Mutating a nanobody against a bacterial cold-shock protein

The target is a bacterial cold-shock protein: MATGTVKKSFFREKGYGFIAPDDAPENASKSDVFVHFSAIQMDGYKSLDEGDRVEYEMGPGKKPGETQAINVRKIG

The starting nanobody, numbered sequentially along its chain: EVQLVESGGGLVQPGRSLTLSCAASGFTDSIFFMGWYRQAPGKQRELVAAIVRSYISYADSVKGRFTISRDNAKNSIYLQMNSLRPEDTALYYCAAADRRNYDKEYWGQGTQVTVSS

A model of the two together, with the target as the first chain:
């Protein structure tokens, strides 16, 4: 399990966003973790807002070598 | 020098089809988002169809009528527009974002689609 903060939310318009990991050693966009709305553990409309605190796992993307957040859940 | 070049717009009758094309060049990192927006006179620009990584989405108003596709070898996307309606009349823009600066979208100049009797 990892924790982070939603840095950018395009969920309502485009269905995805990015999480800034709490343990990121560098302030670069390549450290941010892609999250698709289908990975959000939430009843009803799946969305996250900028500044939301989340818990998540690193998982594979749809293509070999890709990674993304999975089992994403709001905390607080 | 990022460039997005749209083509394929025109004047068509209701019920007809058009295919829009967008060619992207000049990106130095992987493109994770490419999509089509449209803006009708007096209205806000809206997302019509998009590809993000391997996920495809459509606005409800075009679902079942429009199809987005991508040619990764050419860094191009296409919008097949079937069963066109007068309310589809708009200036259609191609947009893209790369992974390095994912909150900045690059835009083409647009291609006009007019659906009229």
């Amino acid at each position: 399990m990892a924790t982070g903060t939603v840095k950018k939310s395009f969920f309502r318009e485009k269905g995805y966003g990015f999480i800034a990991p709490d343990d990121a050693p560098e302030n670069a966009s390549k450290s941010d973790v892609f999250v698709h709305f289908s990975a959000i553990q939430m009843d009803g409309y799946k969305s996250l807002d900028e500044g939301d605190r989340v818990e998540y796992e690193m998982g594979p993307g749809k293509k070999p070598g890709e990674t993304q957040a999975i089992n994403v859940r709001k905390i607080g | 020098e990022v460039q997005l070049v749209e083509s394929g717009g025109g004047l068509v009758q209701p019920g007809r089809s058009l295919t829009l094309s967008c060619a992207a060049s000049g990106f130095t990192d992987s493109i994770f988002f490419m999509g089509w927006y449209r803006q009708a006179p007096g209205k806000q620009r809206e997302l019509v169809a998009a590809i993000v990584r391997s996920y495809i989405s459509y606005a409800d108003s075009v679902k079942g009528r429009f199809t987005i596709s991508r040619d990764n070898a050419k860094n191009s996307i296409y919008l097949q527009m079937n069963s066109l309606r007068p309310e589809d009349t708009a200036l259609y823009y191609c947009a893209a974002a790369d992974r390095r600066n994912y909150d900045k979208e690059y835009w083409g100049q647009g291609t006009q689609v007019t659906v009229s009797s």

All structures and binding effects here come from computation, not from measurement.

What happens when the binder's CDR1 takes p.Asp29Glu and p.Phe33Gln, given that Asp29 grazes target Lys30 and Phe33 rests against target Lys14 and Tyr16? Predicted binding is greatly reduced, and no reliable complex emerges. Losing the aromatic ring is a plausible cause, though the two mutations cannot be separated.

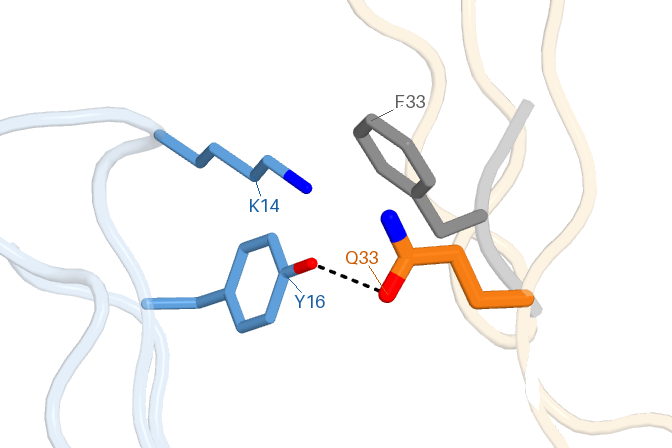
Binder mutation p.Phe33Gln, with the old side chain gray, the new one orange, and target Lys14 and Tyr16 blue. Only one of the repeated predictions is pictured each time, with dashes for its possible hydrogen bonds; a bond that most other predictions lack is treated as absent in the text.

In CDR3, Tyr102 touches target Lys8 and Phe18 and hydrogen-bonds to target Asp32, while Asp103 forms a salt bridge with that lysine. How do p.Tyr102Lys and p.Asp103Trp fare? They bring a large predicted loss, leaving the binder's placement uncertain. Adding a positive charge and removing a negative one probably suits target Lys8 poorly.

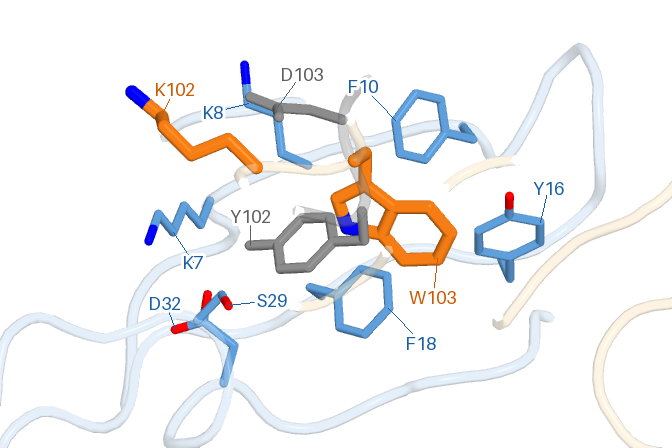
Mutations p.Tyr102Lys and p.Asp103Trp, overlaid on the earlier pose, with target Lys8, Phe18 and Asp32.

What about p.Arg99Gln and p.Asn101Ser in the same loop, where Arg99 meets target Phe18 and hydrogen-bonds to the target's Asp32 backbone, and Asn101 has no lasting partner? The pair is predicted to be harmful. No dependable arrangement results, but glutamine may lack arginine's reach.

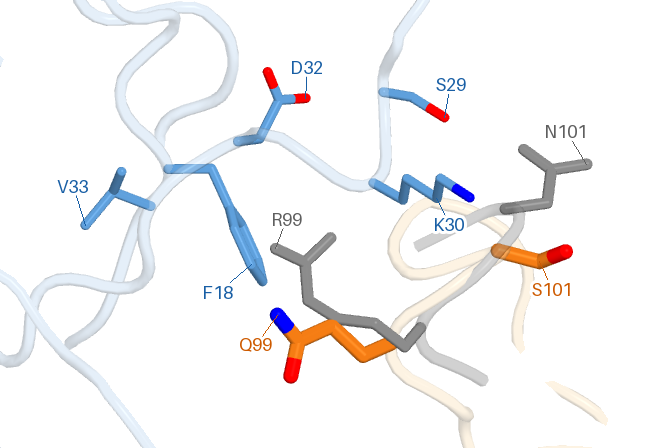
Mutations p.Arg99Gln and p.Asn101Ser with target Phe18, Ser29, Lys30 and Asp32.

Suppose p.Phe33Leu replaces the ring beside target Lys14 and Tyr16, and p.Tyr102Lys the ring beside target Lys8, Phe18 and Asp32. What follows? Predicted binding is sharply reduced, with no convincing docking. Leucine stays hydrophobic, but a flat ring may matter at either site.

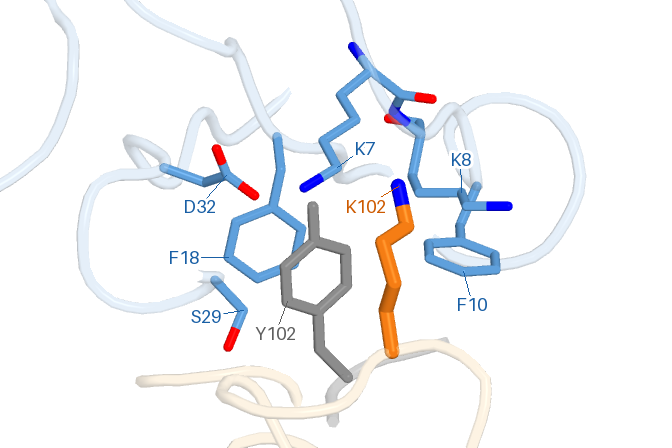
Mutation p.Tyr102Lys, overlaid on the earlier pose, with target Lys8, Phe18 and Asp32.

Binder Asp29 only brushes target Lys30, and Ser57 in CDR2 makes no consistent contact. What do p.Asp29Arg and p.Ser57Gln do? The predicted loss is large, and the binder finds no clear position. The old contacts do not explain this, although arginine might repel target Lys30.

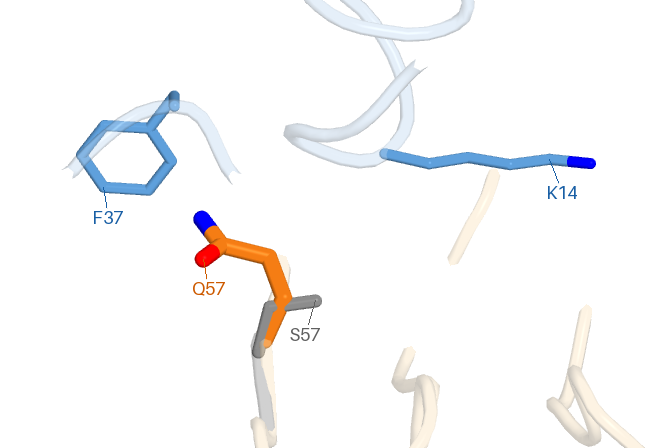
Mutation p.Ser57Gln, overlaid on the earlier pose, with target Lys14 and Phe37.

How does the binder respond to p.Phe33Asp, next to target Lys14 and Tyr16, plus p.Ser57Tyr at the unengaged serine? This round is predicted to be very harmful and gives no trustworthy structure. Any attraction between aspartate and the target lysine seemingly cannot replace the ring's packing, though the new tyrosine may also contribute.

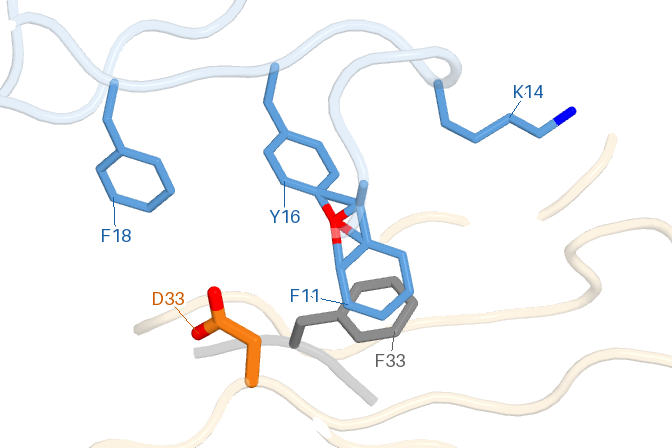
Mutation p.Phe33Asp with target Phe11, Lys14, Tyr16 and Phe18.

Tyr55 in CDR2 lies against target Phe34, His36 and Lys62 and hydrogen-bonds to target Gln68. What comes of p.Tyr55Val, together with p.Phe33Trp beside target Lys14 and Tyr16? Predicted binding is greatly reduced, and the new contacts cannot be read with confidence. Valine cannot supply tyrosine's hydrogen bond, and tryptophan may be too bulky.

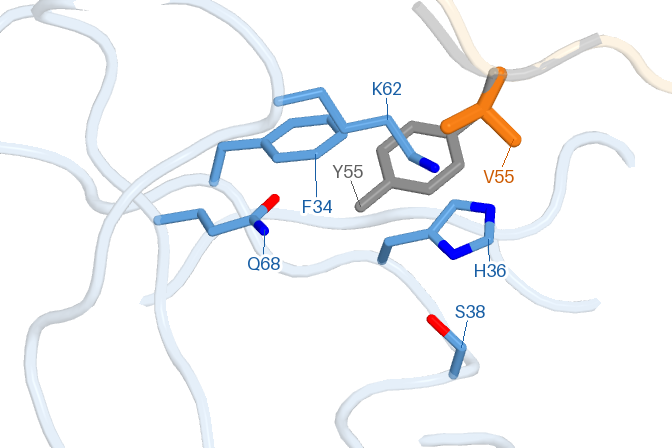
Mutation p.Tyr55Val, overlaid on the earlier pose, with target Phe34, His36, Lys62 and Gln68.

What if p.Val52Ile alters the CDR2 valine touching target Tyr16 and Phe34, while p.Tyr102Val alters the tyrosine touching target Lys8, Phe18 and Asp32? The result is a predicted loss with no settled binding geometry, perhaps because the tyrosine's ring and hydroxyl are gone. The starting nanobody remains the current lead.

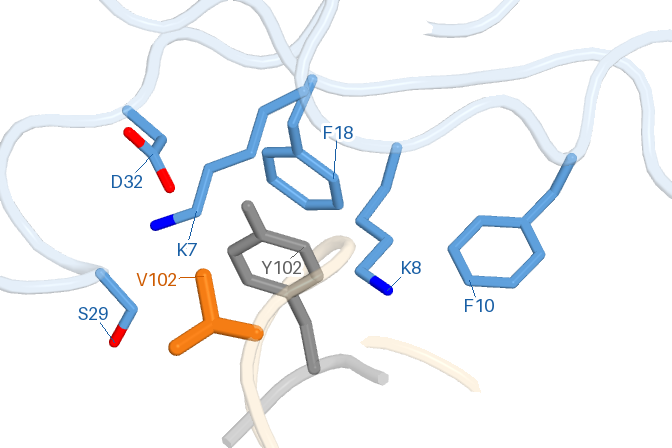
Mutation p.Tyr102Val, overlaid on the earlier pose, with target Lys8, Phe18 and Asp32.

Ser54 in CDR2 touches target Lys62, and Glu105 in CDR3 forms a salt bridge with target Lys14. What is the effect of p.Ser54Glu and p.Glu105Asp? The modelled interface improves, and this design becomes the current lead. Asp105 keeps the bridge, and Glu54 still touches target Lys62, though near the like charge of target Glu66. Binder Phe32 now reaches target Phe34, binder Ser57 meets target Phe37, and framework Tyr37 hydrogen-bonds to the target's Glu13 backbone, while binder Tyr55 leaves target Lys62. The gain may reflect a snugger overall fit, for which neither mutation alone can be credited.

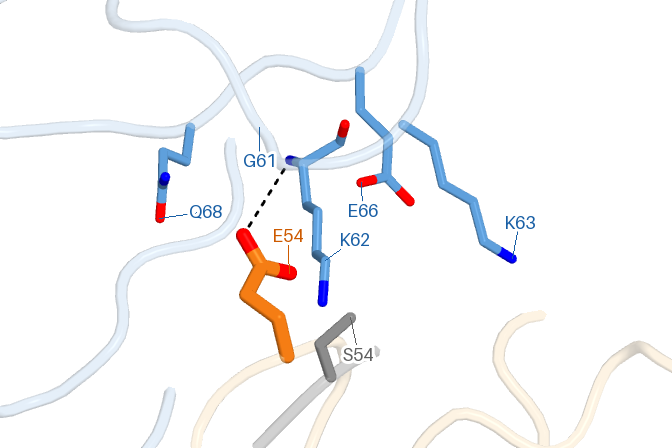
Mutation p.Ser54Glu with target Lys62, Lys63 and Glu66.

Binder Tyr102 now contacts target Lys8, Phe10, Phe18 and Asp32, and binder Phe33 still meets target Lys14 and Tyr16. How do p.Phe33Met and p.Tyr102Trp turn out? A large predicted loss follows, without a credible complex. Hydrophobic bulk alone appears insufficient, so exact shape or the tyrosine hydroxyl probably matters.

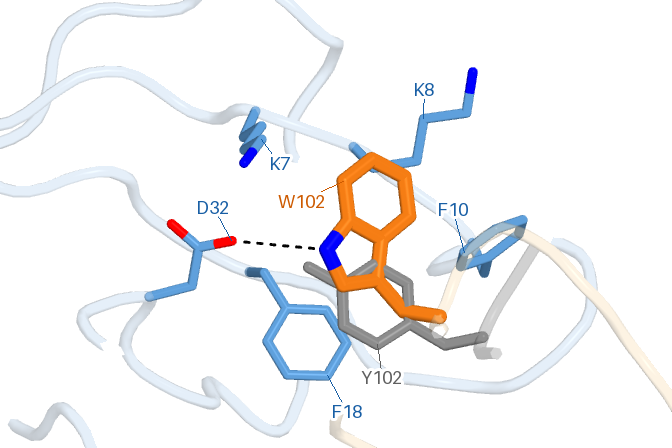
Mutation p.Tyr102Trp with target Lys8, Phe10, Phe18 and Asp32.

In the current lead, Phe32 of CDR1 sits against target Tyr16, Phe18 and Phe34, while binder Arg99 has no stable contact. What do p.Phe32Leu and p.Arg99Ser bring? Predicted binding is essentially unchanged, and the pair is not carried forward. Leu32 retains target Tyr16 and Phe18, and Ser99 stays unengaged. Leucine apparently covers enough of this aromatic patch.

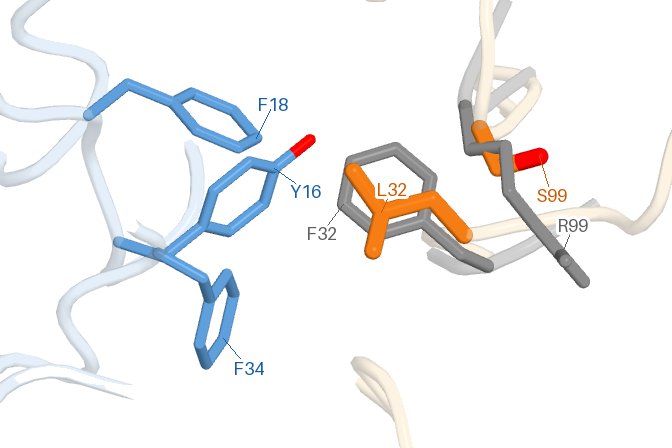
Mutations p.Phe32Leu and p.Arg99Ser with target Tyr16, Phe18 and Phe34.

Arg53 in CDR2 leans on target Phe34, forms a salt bridge with target Glu66 and hydrogen-bonds to the target's Thr67 backbone. What happens with p.Arg53Ser, plus p.Glu54Asp beside target Lys62 and Glu66? The modelled interface deteriorates. Ser53 keeps only target Phe34, while Asp54 stays on target Lys62, rejoined by binder Tyr55. The close approach of like charges disappears, but that relief probably cannot offset arginine's lost polar bonds.

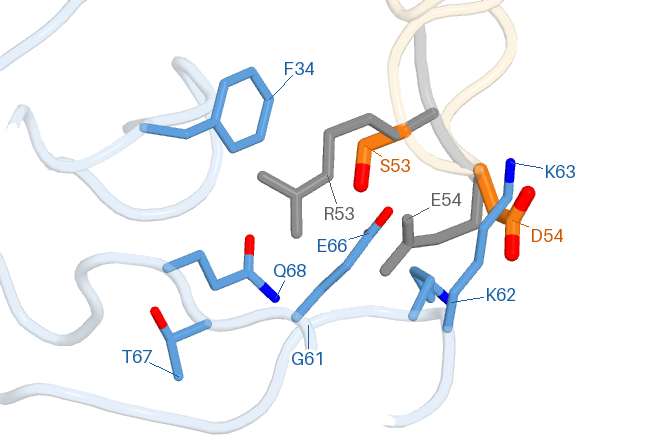
Mutations p.Arg53Ser and p.Glu54Asp with target Phe34, Lys62, Glu66 and Thr67.

And if p.Glu54Asp, by target Lys62 and Glu66, comes instead with p.Ser57Gly, at the serine touching target Phe37? Predicted binding is reduced. Asp54 holds target Lys62 and avoids Glu66, but Gly57 loses its contact. The missing side chain, a looser loop or the shorter acid could each be responsible.

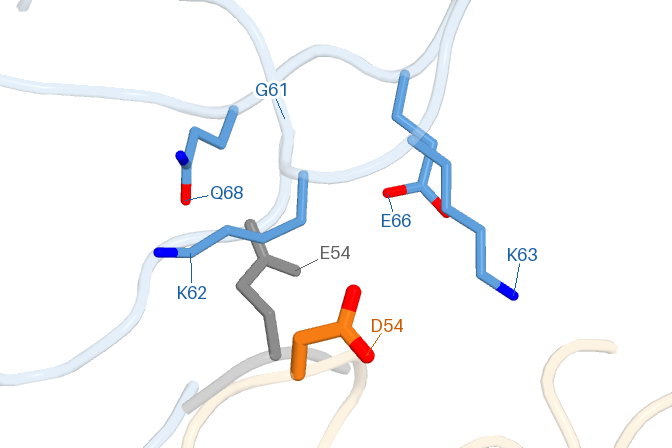
Mutation p.Glu54Asp with target Lys62, Lys63 and Glu66.

Binder Arg53 and Asp103 pair with the charges of target Glu66 and Lys8, respectively. How do p.Arg53Ser and p.Asp103Tyr fare? They are predicted to be harmful. Ser53 retains just target Phe34, Tyr103 scarcely reaches target Lys8, and binder Ser57 parts from target Phe37. The broken salt bridges are the likely cause.

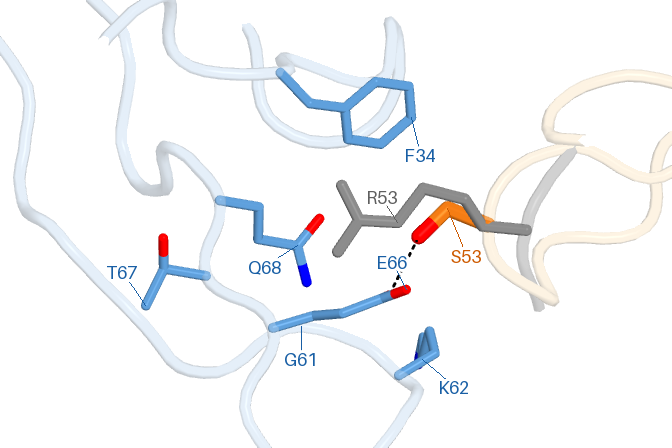
Mutation p.Arg53Ser with target Phe34, Glu66 and Thr67.

What results from p.Phe32Leu, at the ring facing target Tyr16, Phe18 and Phe34, with p.Ser57Lys, at the serine facing target Phe37? Predicted binding is improved, and both mutations enter the current lead. Leu32 keeps the same aromatic partners, and Lys57 settles against target Lys14, which framework Leu47 no longer touches. Binder Tyr37 moves its hydrogen bond to the side chain of target Glu13, binder Arg99 bonds to the target's Ser29 backbone, and binder Tyr102 adds packing against target Asp32. Since lysine beside lysine offers no charge attraction, these wider adjustments may explain the gain.

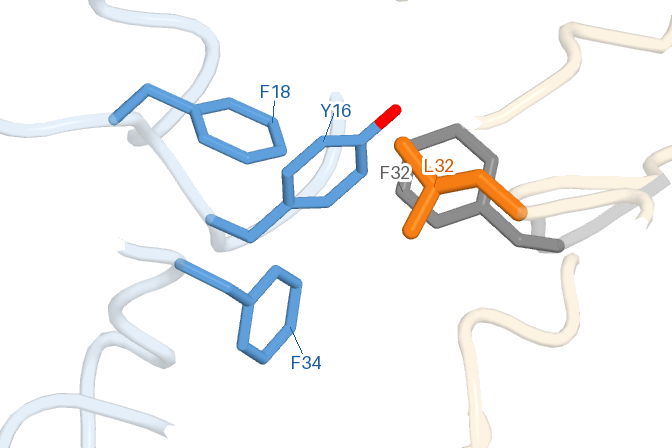
Mutation p.Phe32Leu with target Tyr16, Phe18 and Phe34.

Binder Val52 touches target Tyr16 and Phe34, and binder Arg53 engages target Phe34, Glu66 and Thr67. What do p.Val52Leu and p.Arg53Tyr do? The modelled interface deteriorates badly, and the binder shifts. Leu52 adds target His36, while Tyr53 meets target Phe34, Lys62 and Lys63 and hydrogen-bonds to Glu66. Other contacts appear, including a salt bridge from binder Glu54 to target Lys62. However, arginine's bridge is gone, binder Leu32 leaves target Phe18 and Phe34, and binder Tyr55 also leaves Phe34. New contacts at the edge probably cannot repay disrupted central packing.

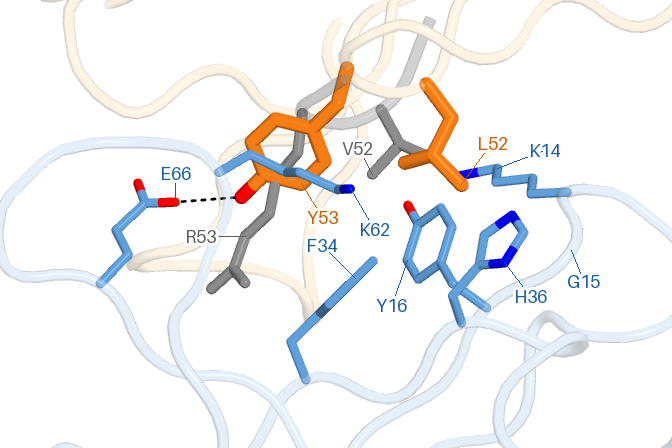
Mutations p.Val52Leu and p.Arg53Tyr with target Tyr16, Phe34, His36, Lys62 and Glu66.

The best design overall carries p.Phe32Leu, p.Ser54Glu, p.Ser57Lys and p.Glu105Asp. Its predicted binding is greatly improved over the start, and its interface is modelled with moderate confidence.

Its sequence is: EVQLVESGGGLVQPGRSLTLSCAASGFTDSILFMGWYRQAPGKQRELVAAIVREYIKYADSVKGRFTISRDNAKNSIYLQMNSLRPEDTALYYCAAADRRNYDKDYWGQGTQVTVSS

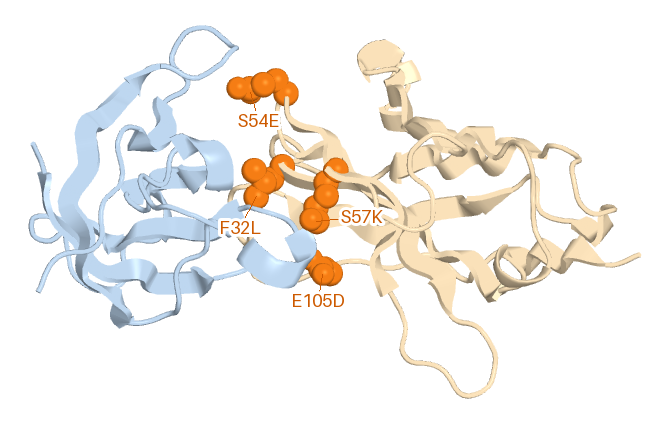
The final complex, with the target pale blue, the binder pale orange and side chains that differ from the start as orange spheres.

The predictions favor a binder that covers the target's aromatic patch of Tyr16, Phe18 and Phe34 with well-fitted side chains: leucine or phenylalanine at binder position 32, phenylalanine at 33, valine at 52, and tyrosines at 55 and 102 that also form hydrogen bonds. Around it they favor complementary charges, with binder Arg53 facing target Glu66, binder Asp103 facing target Lys8, and an acid at binder position 105 facing target Lys14. Binder positions 54 and 57 offer room for change, with glutamate and lysine the favored choices. Because mutations come in pairs, each preference is an inference. The predictions argue against replacing the binder's rings at 33, 55 and 102, breaking its salt bridges, or gaining peripheral contacts at the expense of the aromatic patch.